Client: The target is a DUF1801 domain-containing protein from Gammaproteobacteria.

Target sequence: MESIIKDYPINAKLYLQKLDQWITQLCEQHNLGPIEQSVKWGEASFSVKTGSPIRMDWKAKAPEYVSLFFNCQAKLVDTFRELYGDQLSLVGNRELALPLDQPIPEEAVKHCLLLALTYKKVKHLPLLGA

Starting antibody Fv, numbered sequentially along each chain: VH: DVQLQESGPSLVKPSQTLSLTCSVTGDSMFLIVSSWIRKFPGNRLEYMGYVILERLTRYNPSLKSRISITRDTSKNQYYLDLNSVTTEDTATYYCANGGLVYWGQGTLVTVSA VL: DIVLTQSPATLSVTPGNSVSLSCRASQSISNNLHWYQQKSHESPRLLIKYASELDSGIPSRFRGRGRGTRFRLSINSVETEDFGMYFCQQYKKRLVTFGGGTKLEIK

In silico complex, binder last:
């Protein structure tokens, strides 16, 4: 990931690095993994056997936020909207946008990350078991 | 598969703290959202609250000053503490998770002098 | 707070007949309304999720419908194993609430 974000603004790097740390911590805490990190379409991608891939990036065309991306055919963003639509910026069917001028809502975002990391185990449950 | 089991006292005196344990066996992801529900005499269900992650809790407003839900992931357990009970807290207490799909068997707690 | 009001409180039916149970929400909850059955001495069992989606293993005689504030659970040709309590439940706004229940009993 570090080579991909080398030329990003410092605040975008800090947000992406924090999200990376949270994914790692959640996987360790819940015995998920190993984490497969890759680059897809220039974006950092994180996968575990139990879950659905999480991608993250900052785009110069929308410099005011960092985004998490999820599989558009999964129930993820729709579920996040039901749980946190009054707190999180959820765009379309695959994007969670984080404004760089605000603190990340840590507990809401960690919950969304954990739902993605456990998706294959929870996809049959109401609200993914939230 | 996920199995839940409540344990704790069946009789508690008024003004004491009711403390229950939910033991969870099976897949550890069942500890993502950990809930307590109670059923009163007369069959009314009340959602009491949940804990998720280490410290994210949300409690029924009617209970928020008296209730604490905590967890110990190393033991695959989570707990209910309900302070200052009265006879009106007599109920069958359930632990549940998985979007309220997996439930314990329930434990009857009677609050009586 | 979202209040769920179920009616009737008790419904008596002869096996083979069909019934319908009502749940009303105090404000719109979209389709975030779920139905549970609880028989004596058992834990609640999920029947229908998202107002109309049968859970796995639930007989097709159960049907849910509704959106917004008005929801119904229908049971076509009630069988003897269907008697018990029925609860509606909502998740909207991260606060779970249950309706007061409908008791389905043999006439």
């Amino acid at each position: 990931m570090e080579s991909i974000i080398k030329d990003y603004p410092i605040n975008a790097k800090l947000y992406l690095q924090k999200l990376d740390q949270w994914i790692t911590q959640l996987c360790e805490q819940h015995n998920l993994g190993p984490i497969e990190q890759s680059v897809k379409w220039g974006e950092a991608s994180f996968s575990v056997k139990t879950g659905s891939p999480i991608r993250m990036d900052w785009k110069a065309k929308a410099p005011e936020y960092v985004s998490l991306f999820f599989n558009c055919q999964a129930k993820l963003v729709d579920t996040f909207r039901e749980l946190y639509g009054d707190q999180l910026s959820l765009v379309g069917n695959r994007e969670l946008a984080l404004p760089l001028d605000q603190p990340i809502p840590e507990e809401a975002v960690k919950h969304c990350l954990l739902l993605a990391l456990t998706y294959k185990k929870v996809k049959h449950l109401p609200l993914l078991g939230a | 598969d996920v199995q839940l089991q409540e344990s704790g006292p069946s009789l508690v005196k008024p003004s004491q703290t009711l403390s229950l344990t939910c033991s969870v066996t099976g897949d550890s992801m069942f500890l993502i959202v950990s809930s307590w529900i109670r059923k009163f005499p007369g069959n009314r269900l009340e959602y009491m609250g949940y804990v998720i992650l280490e410290r994210l809790t949300r409690y029924n407003p009617s209970l928020k000053s008296r209730i604490s839900i905590t967890r110990d992931t190393s033991k695959n357990q989570y707990y209910l503490d309900l302070n200052s009970v009265t006879t009106e807290d007599t109920a069958t207490y359930y632990c549940a998770n998985g979007g309220l799909v997996y439930w314990g068997q329930g434990t009857l707690v009677t609050v009586s002098a | 707070d979202i209040v769920l009001t179920q009616s009737p409180a008790t419904l008596s039916v002869t096996p083979g007949n069909s019934v319908s149970l009502s749940c009303r929400a105090s404000q719109s909850i979209s389709n975030n309304l779920h139905w549970y059955q609880q028989k004596s001495h058992e834990s609640p069992r999920l029947l229908i999720k998202y107002a109309s989606e049968l859970d796995s293993g639930i007989p097709s005689r159960f049907r849910g419908r509704g959106r917004g504030t008005r929801f119904r659970l229908s049971i076509n040709s009630v069988e003897t194993e269907d008697f018990g309590m029925y609860f509606c439940q909502q998740y909207k706004k991260r606060l779970v609430t249950f309706g007061g229940g409908t008791k389905l009993e043999i006439k």

Consultant: All structures and binding effects here are model predictions, so experiments might show something different.

Client: What does heavy-chain I52N with light-chain Y50V do?

Consultant: The modelled interface deteriorates sharply against the starting design, our reference. Heavy-chain Ile52 in CDR-H2 rests against target His111, while light-chain Tyr50 in CDR-L2 covers target Pro126 and Leu127 and hydrogen-bonds to the Leu127 backbone. The mutant has no reliable pose. Asparagine is more polar than isoleucine, and valine lacks tyrosine's ring and hydroxyl, so either edit could be responsible.

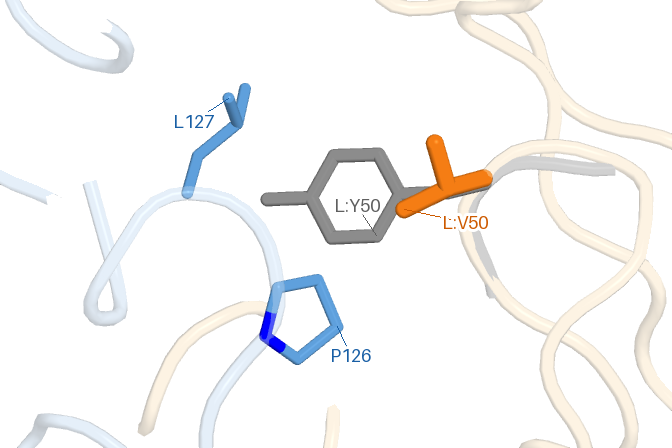
Light-chain Y50V is laid onto the earlier pose near target Pro126 and Leu127, with the old side chain gray, the new one orange and target residues blue. Here and below, any dashes link polar atoms that lie close in one sampled model; some don't hold up in repeat predictions, and the text doesn't count them.

Client: What about heavy-chain V101N?

Consultant: Predicted affinity decreases greatly. Val101 in CDR-H3 sits against target Leu125 and Pro126, and with asparagine no dependable binding mode emerges. A polar amide probably suits this hydrophobic patch poorly.

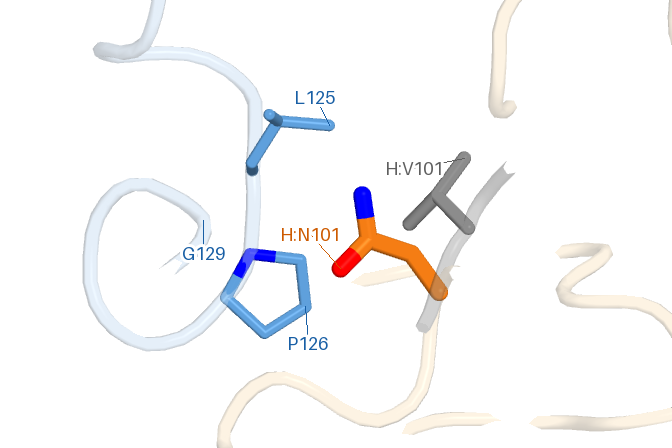
Heavy-chain V101N is shown with target Leu125, Pro126 and Gly129.

Client: And heavy-chain I32V/V101I?

Consultant: The calculation strongly disfavors it. Ile32 in CDR-H1 contacts target Leu114, and the edits remove a carbon there while adding one beside target Leu125 and Pro126. Both positions stay hydrophobic, yet the pose becomes uncertain. Exact size may matter, though the two effects cannot be separated.

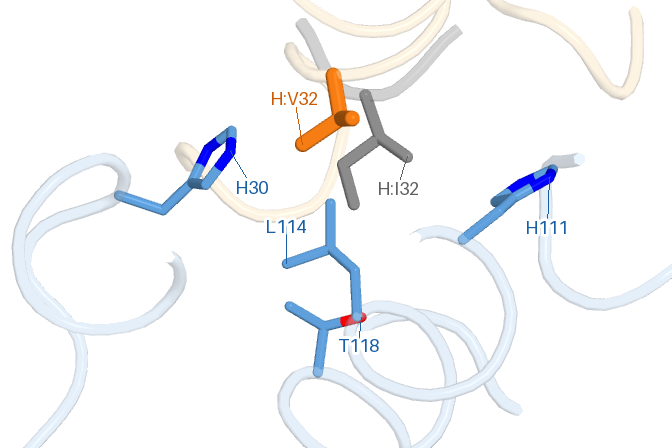
Heavy-chain I32V is laid onto the earlier pose near target His30, His111, Leu114 and Thr118.

Client: How does heavy-chain V101M fare?

Consultant: It is far inferior by the score, again without a trustworthy pose. Methionine is nonpolar but longer and unbranched, which suggests that the space beside target Leu125 and Pro126 calls for valine's compact shape as well as its hydrophobicity.

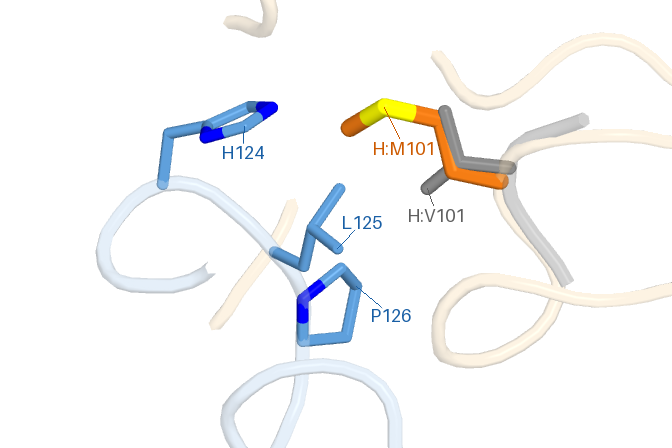
Heavy-chain V101M appears beside target His124, Leu125 and Pro126.

Client: What happens with light-chain K49L/R94K?

Consultant: Predicted affinity drops steeply. Framework Lys49 hydrogen-bonds to the backbone of target His124 and lies against target Pro126, while Arg94 in CDR-L3 leans on target Leu83 and Tyr84. Leucine's side chain cannot donate that bond, and lysine keeps arginine's charge without its flat tip. With no reliable pose, the cause stays open.

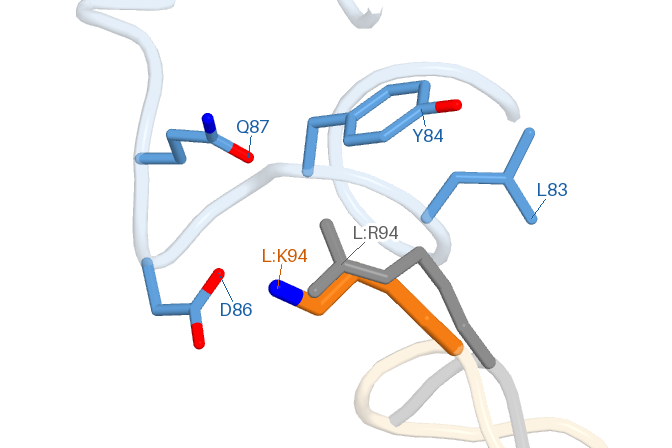
Light-chain R94K is shown with target Leu83, Tyr84, Asp86 and Gln87.

Client: What about light-chain Y50H?

Consultant: The modelled interface deteriorates. Histidine still meets target Pro126 but loses both the packing and the backbone hydrogen bond with target Leu127. Light-chain Lys49 also loses its bond to target His124, and light-chain Tyr91 leaves target Pro126. The shorter ring apparently cannot span this loop as tyrosine does.

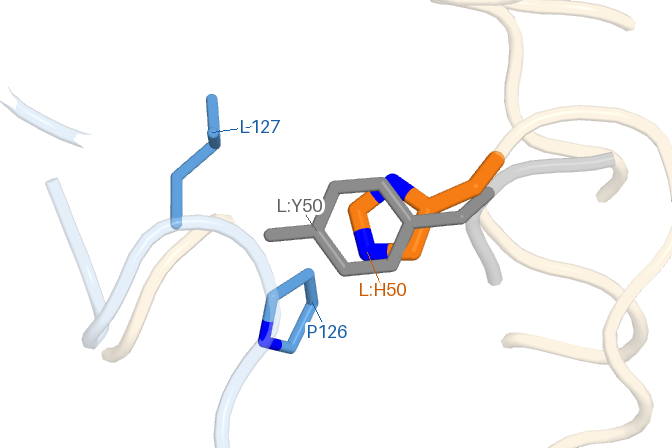
Light-chain Y50H appears beside target Pro126 and Leu127.

Client: And light-chain K49Y/R94V?

Consultant: This mutant is heavily disfavored by the calculation and cannot be placed with confidence. A bulky ring replaces the flexible lysine that reaches target His124, and a short valine replaces the arginine lying along target Leu83 and Tyr84. This pair alone cannot show which matters more.

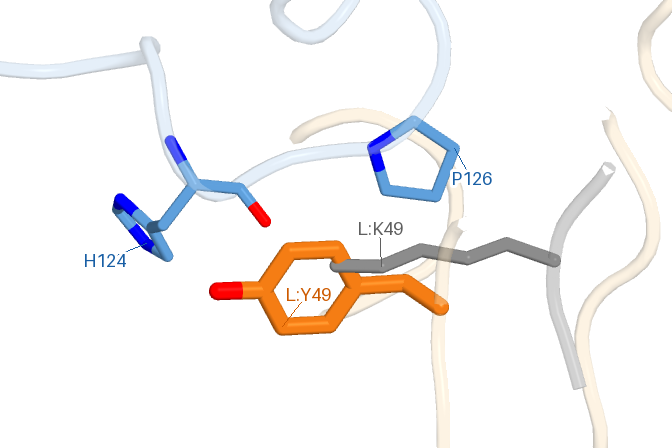
Light-chain K49Y is shown with target His124 and Pro126.

Client: What if light-chain R94V comes with heavy-chain S28N?

Consultant: Predicted affinity is essentially unchanged, so the reference stays. Heavy-chain position 28 in CDR-H1 makes no lasting contact as either residue, and light-chain Val94 gives up the packing against target Leu83 and Tyr84. That packing therefore looks dispensable, which points to K49Y as the likelier problem in the previous mutant.

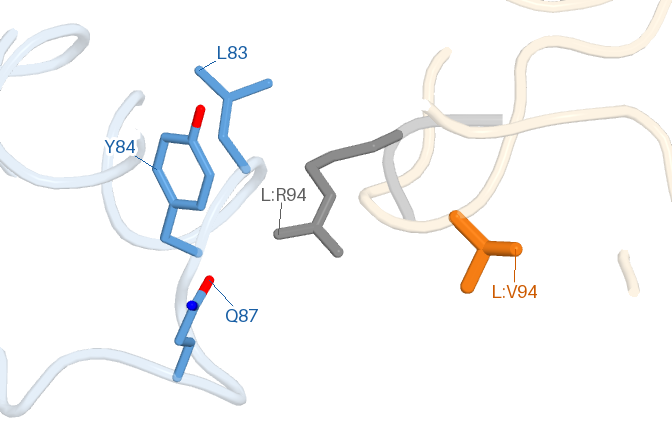
Light-chain R94V appears with target Leu83, Tyr84 and Gln87.

Client: What does heavy-chain I52V do?

Consultant: The modelled interface improves, and this mutant becomes the reference. Valine keeps isoleucine's contact with target His111, and nearby heavy-chain Leu56 gains one with target Tyr84. A smaller branched hydrophobe may let CDR-H2 settle more closely.

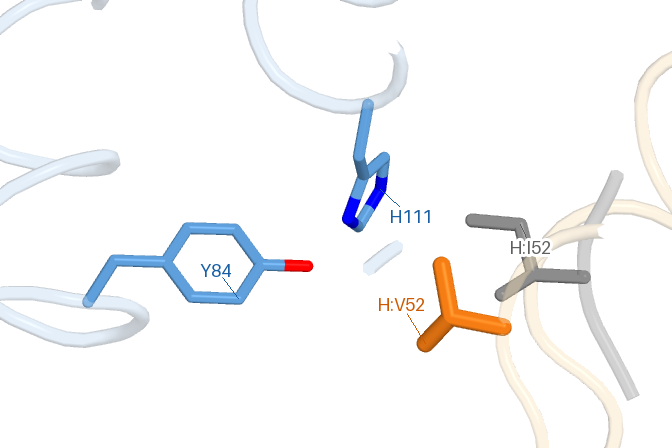
Heavy-chain I52V is shown with target Tyr84 and His111.

Client: And heavy-chain R55G on that reference?

Consultant: Predicted affinity decreases markedly. Arg55 in CDR-H2 forms a salt bridge with target Glu107 in the starting design, but only grazes it in the reference, as does glycine. The direct contact thus explains little. Heavy-chain Leu53 does lose packing against target Glu107 and His111, so glycine may loosen the loop, besides removing a positive charge near the glutamate.

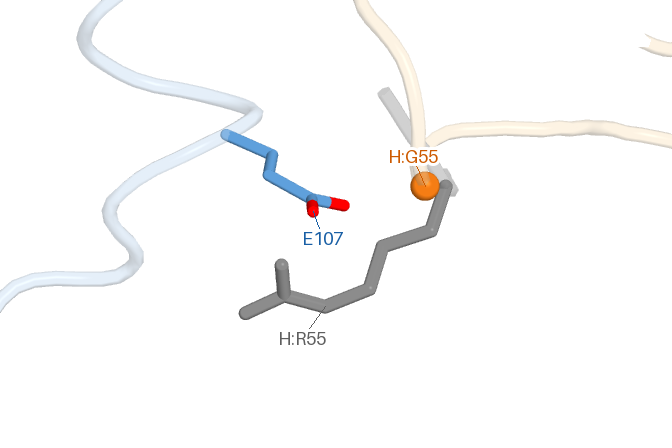
Heavy-chain R55G appears beside target Glu107.

Client: How about heavy-chain V101W with light-chain Y91L?

Consultant: By the score it is much inferior, and no convincing pose forms. Heavy-chain Val101 contacts target Leu125 and Pro126, while light-chain Tyr91 in CDR-L3 contacts target Pro126 and Leu127. Tryptophan probably crowds the valine's spot, although losing the tyrosine ring may contribute too.

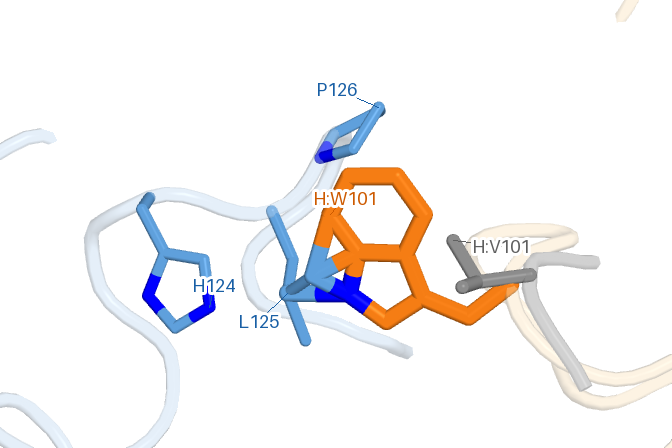
Heavy-chain V101W is shown with target His124, Leu125 and Pro126.

Client: What comes of light-chain N32Y/K93N?

Consultant: The calculation favors it, and both edits join I52V in the reference. Asn32 in CDR-L1 and Lys93 in CDR-L3 only brush target Glu82 beforehand. Now Tyr32 lies against target Glu82 and Leu127, and the Asn93 backbone hydrogen-bonds to the Glu82 backbone. These gains plausibly outweigh light-chain Tyr91 slipping off target Pro126, but neither edit can take sole credit.

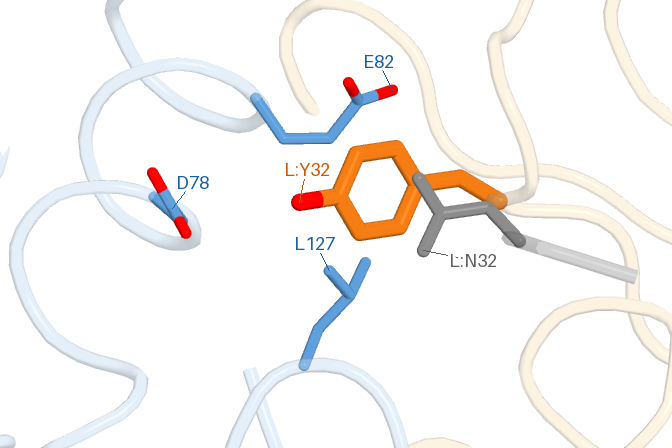
Light-chain N32Y appears with target Asp78, Glu82 and Leu127.

Client: And light-chain H34I/Y50L?

Consultant: Predicted affinity decreases. Ile34 in CDR-L1 packs against target Pro126, which His34 only skims. However, Leu50 merely brushes target Lys75, giving up tyrosine's contact with target Pro126 and its bond to the target Leu127 backbone. The added hydrophobic contact seems not to make up for that loss.

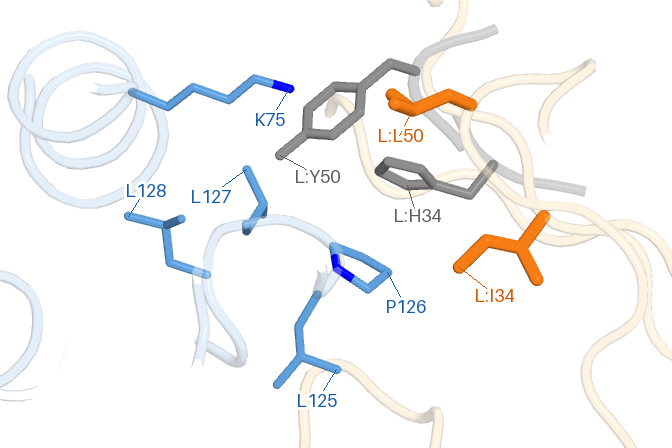
Light-chain Y50L and H34I are shown with target Lys75 and the Leu125 to Leu128 stretch.

Client: What about heavy-chain D27E with light-chain Y50P?

Consultant: The modelled interface deteriorates badly. Heavy-chain Asp27 in CDR-H1 forms a salt bridge with target Lys121, which the longer glutamate fails to keep despite its matching charge. Light-chain Pro50 holds none of tyrosine's contacts with target Pro126 and Leu127. Heavy-chain Met29 also leaves target Thr118 and Lys121, so both chains lose anchors.

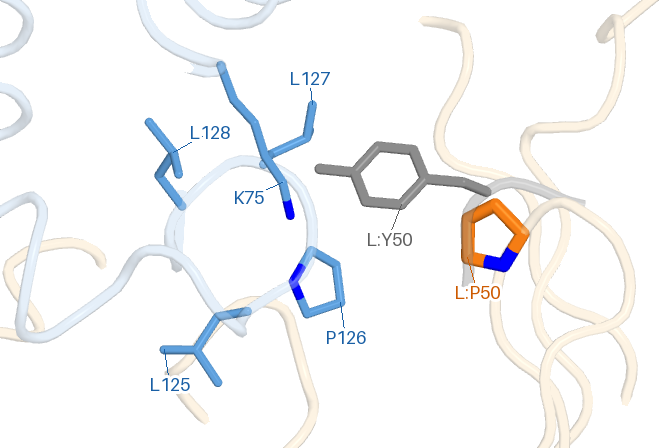
Light-chain Y50P appears with target Lys75 and the Leu125 to Leu128 stretch.

Client: How does heavy-chain G98N with light-chain K49L fare?

Consultant: It is strongly disfavored by the calculation. Heavy-chain Gly98 in CDR-H3 lightly touches target Leu125, Pro126 and Gly129. Asparagine there contacts target Leu127 and makes a backbone hydrogen bond with target Ala130, but the whole pose shifts, perhaps to fit the added side chain. Light-chain Leu49 keeps the contact with target Pro126 and loses the bond to target His124. Either edit could drive the decline.

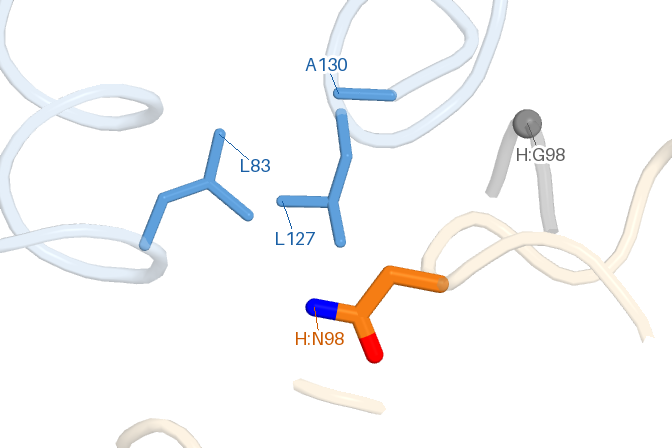
Heavy-chain G98N is shown with target Leu83, Leu127 and Ala130, the old binder laid onto the new pose.

Client: And heavy-chain L53R/L56I?

Consultant: This mutant is inferior by the score. Leu53 in CDR-H2 nestles against target Lys110 and His111. Arginine instead reaches target Leu26 and hydrogen-bonds to target Gln29, but brings its positive charge close to Lys110. Ile56 keeps leucine's contact with target Glu107, so repulsion and lost packing at position 53 are the likelier causes.

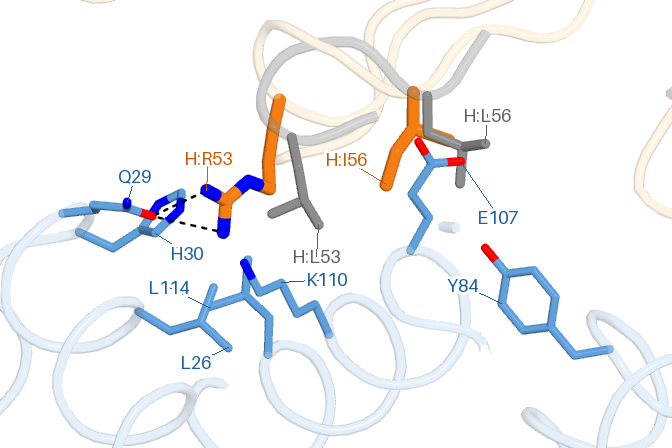
Heavy-chain L53R and L56I appear with target residues including Leu26, Gln29, Glu107 and Lys110.

Client: What does heavy-chain L56G with light-chain K92R do?

Consultant: Predicted affinity increases, making this the reference. In CDR-L3, light-chain Lys92 only packs against target Glu82 in the preceding reference, whereas arginine adds a salt bridge. Heavy-chain Gly56 gives up most of leucine's contact with target Glu107, while heavy-chain Met29 and Val33 pick up target Val122 and His111, respectively. The salt bridge is a plausible contributor, though the edits are not separated.

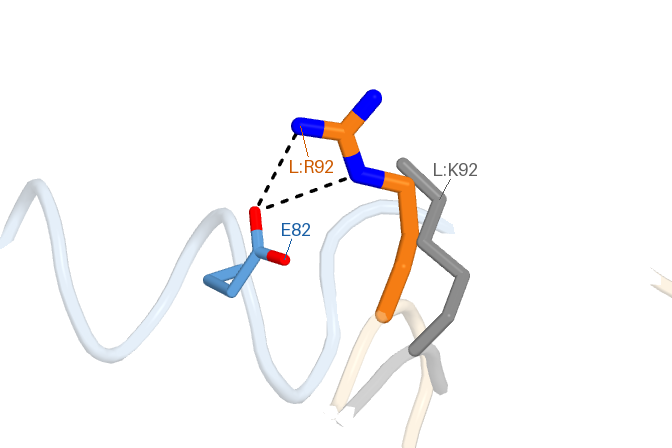
Light-chain K92R is shown beside target Glu82.

Client: Which design is best overall?

Consultant: The current reference, which carries heavy-chain I52V/L56G and light-chain N32Y/K92R/K93N. It is far superior to the starting design by the score, and its interface is predicted with confidence.

Its sequence: VH: DVQLQESGPSLVKPSQTLSLTCSVTGDSMFLIVSSWIRKFPGNRLEYMGYVVLERGTRYNPSLKSRISITRDTSKNQYYLDLNSVTTEDTATYYCANGGLVYWGQGTLVTVSA VL: DIVLTQSPATLSVTPGNSVSLSCRASQSISNYLHWYQQKSHESPRLLIKYASELDSGIPSRFRGRGRGTRFRLSINSVETEDFGMYFCQQYRNRLVTFGGGTKLEIK

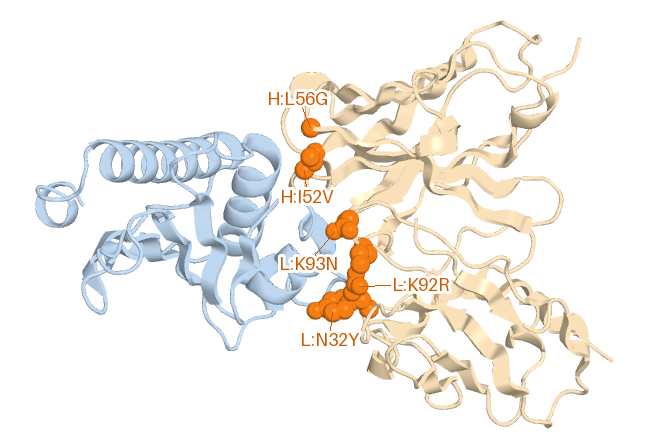
The whole final complex is shown with the target pale blue, the binder pale orange and side chains that differ from the start as orange spheres.

Client: So what does this target want from a binder?

Consultant: Above all, the predictions favor a close fit around the target loop from His124 to Ala130. That means compact, hydrophobic valine at heavy-chain 101, tyrosine at light-chain 50 to pack and bond to the target backbone, and probably lysine at light-chain 49 for another backbone bond. Light-chain Tyr91 adds packing, and heavy-chain Gly99 pairs with the target Gly129 backbone.

Around target Glu82, they favor light-chain Tyr32, Arg92 and Asn93 together, supplying a ring, a positive charge and a backbone hydrogen bond. Near target Lys110, His111 and Leu114, they favor modest hydrophobes such as heavy-chain Val52, Leu53 and Ile32. Salt bridges complete the modelled interface: heavy-chain Asp27 with target Lys121, heavy-chain Arg58 with target Asp86, and light-chain Glu53 with target Lys75.

The predictions argue against polar or larger residues at heavy-chain 101, smaller ones at light-chain 50, and glycine at heavy-chain 55. Less certainly, since they come in paired edits, they disfavor a side chain at heavy-chain 98 and a positive charge beside target Lys110.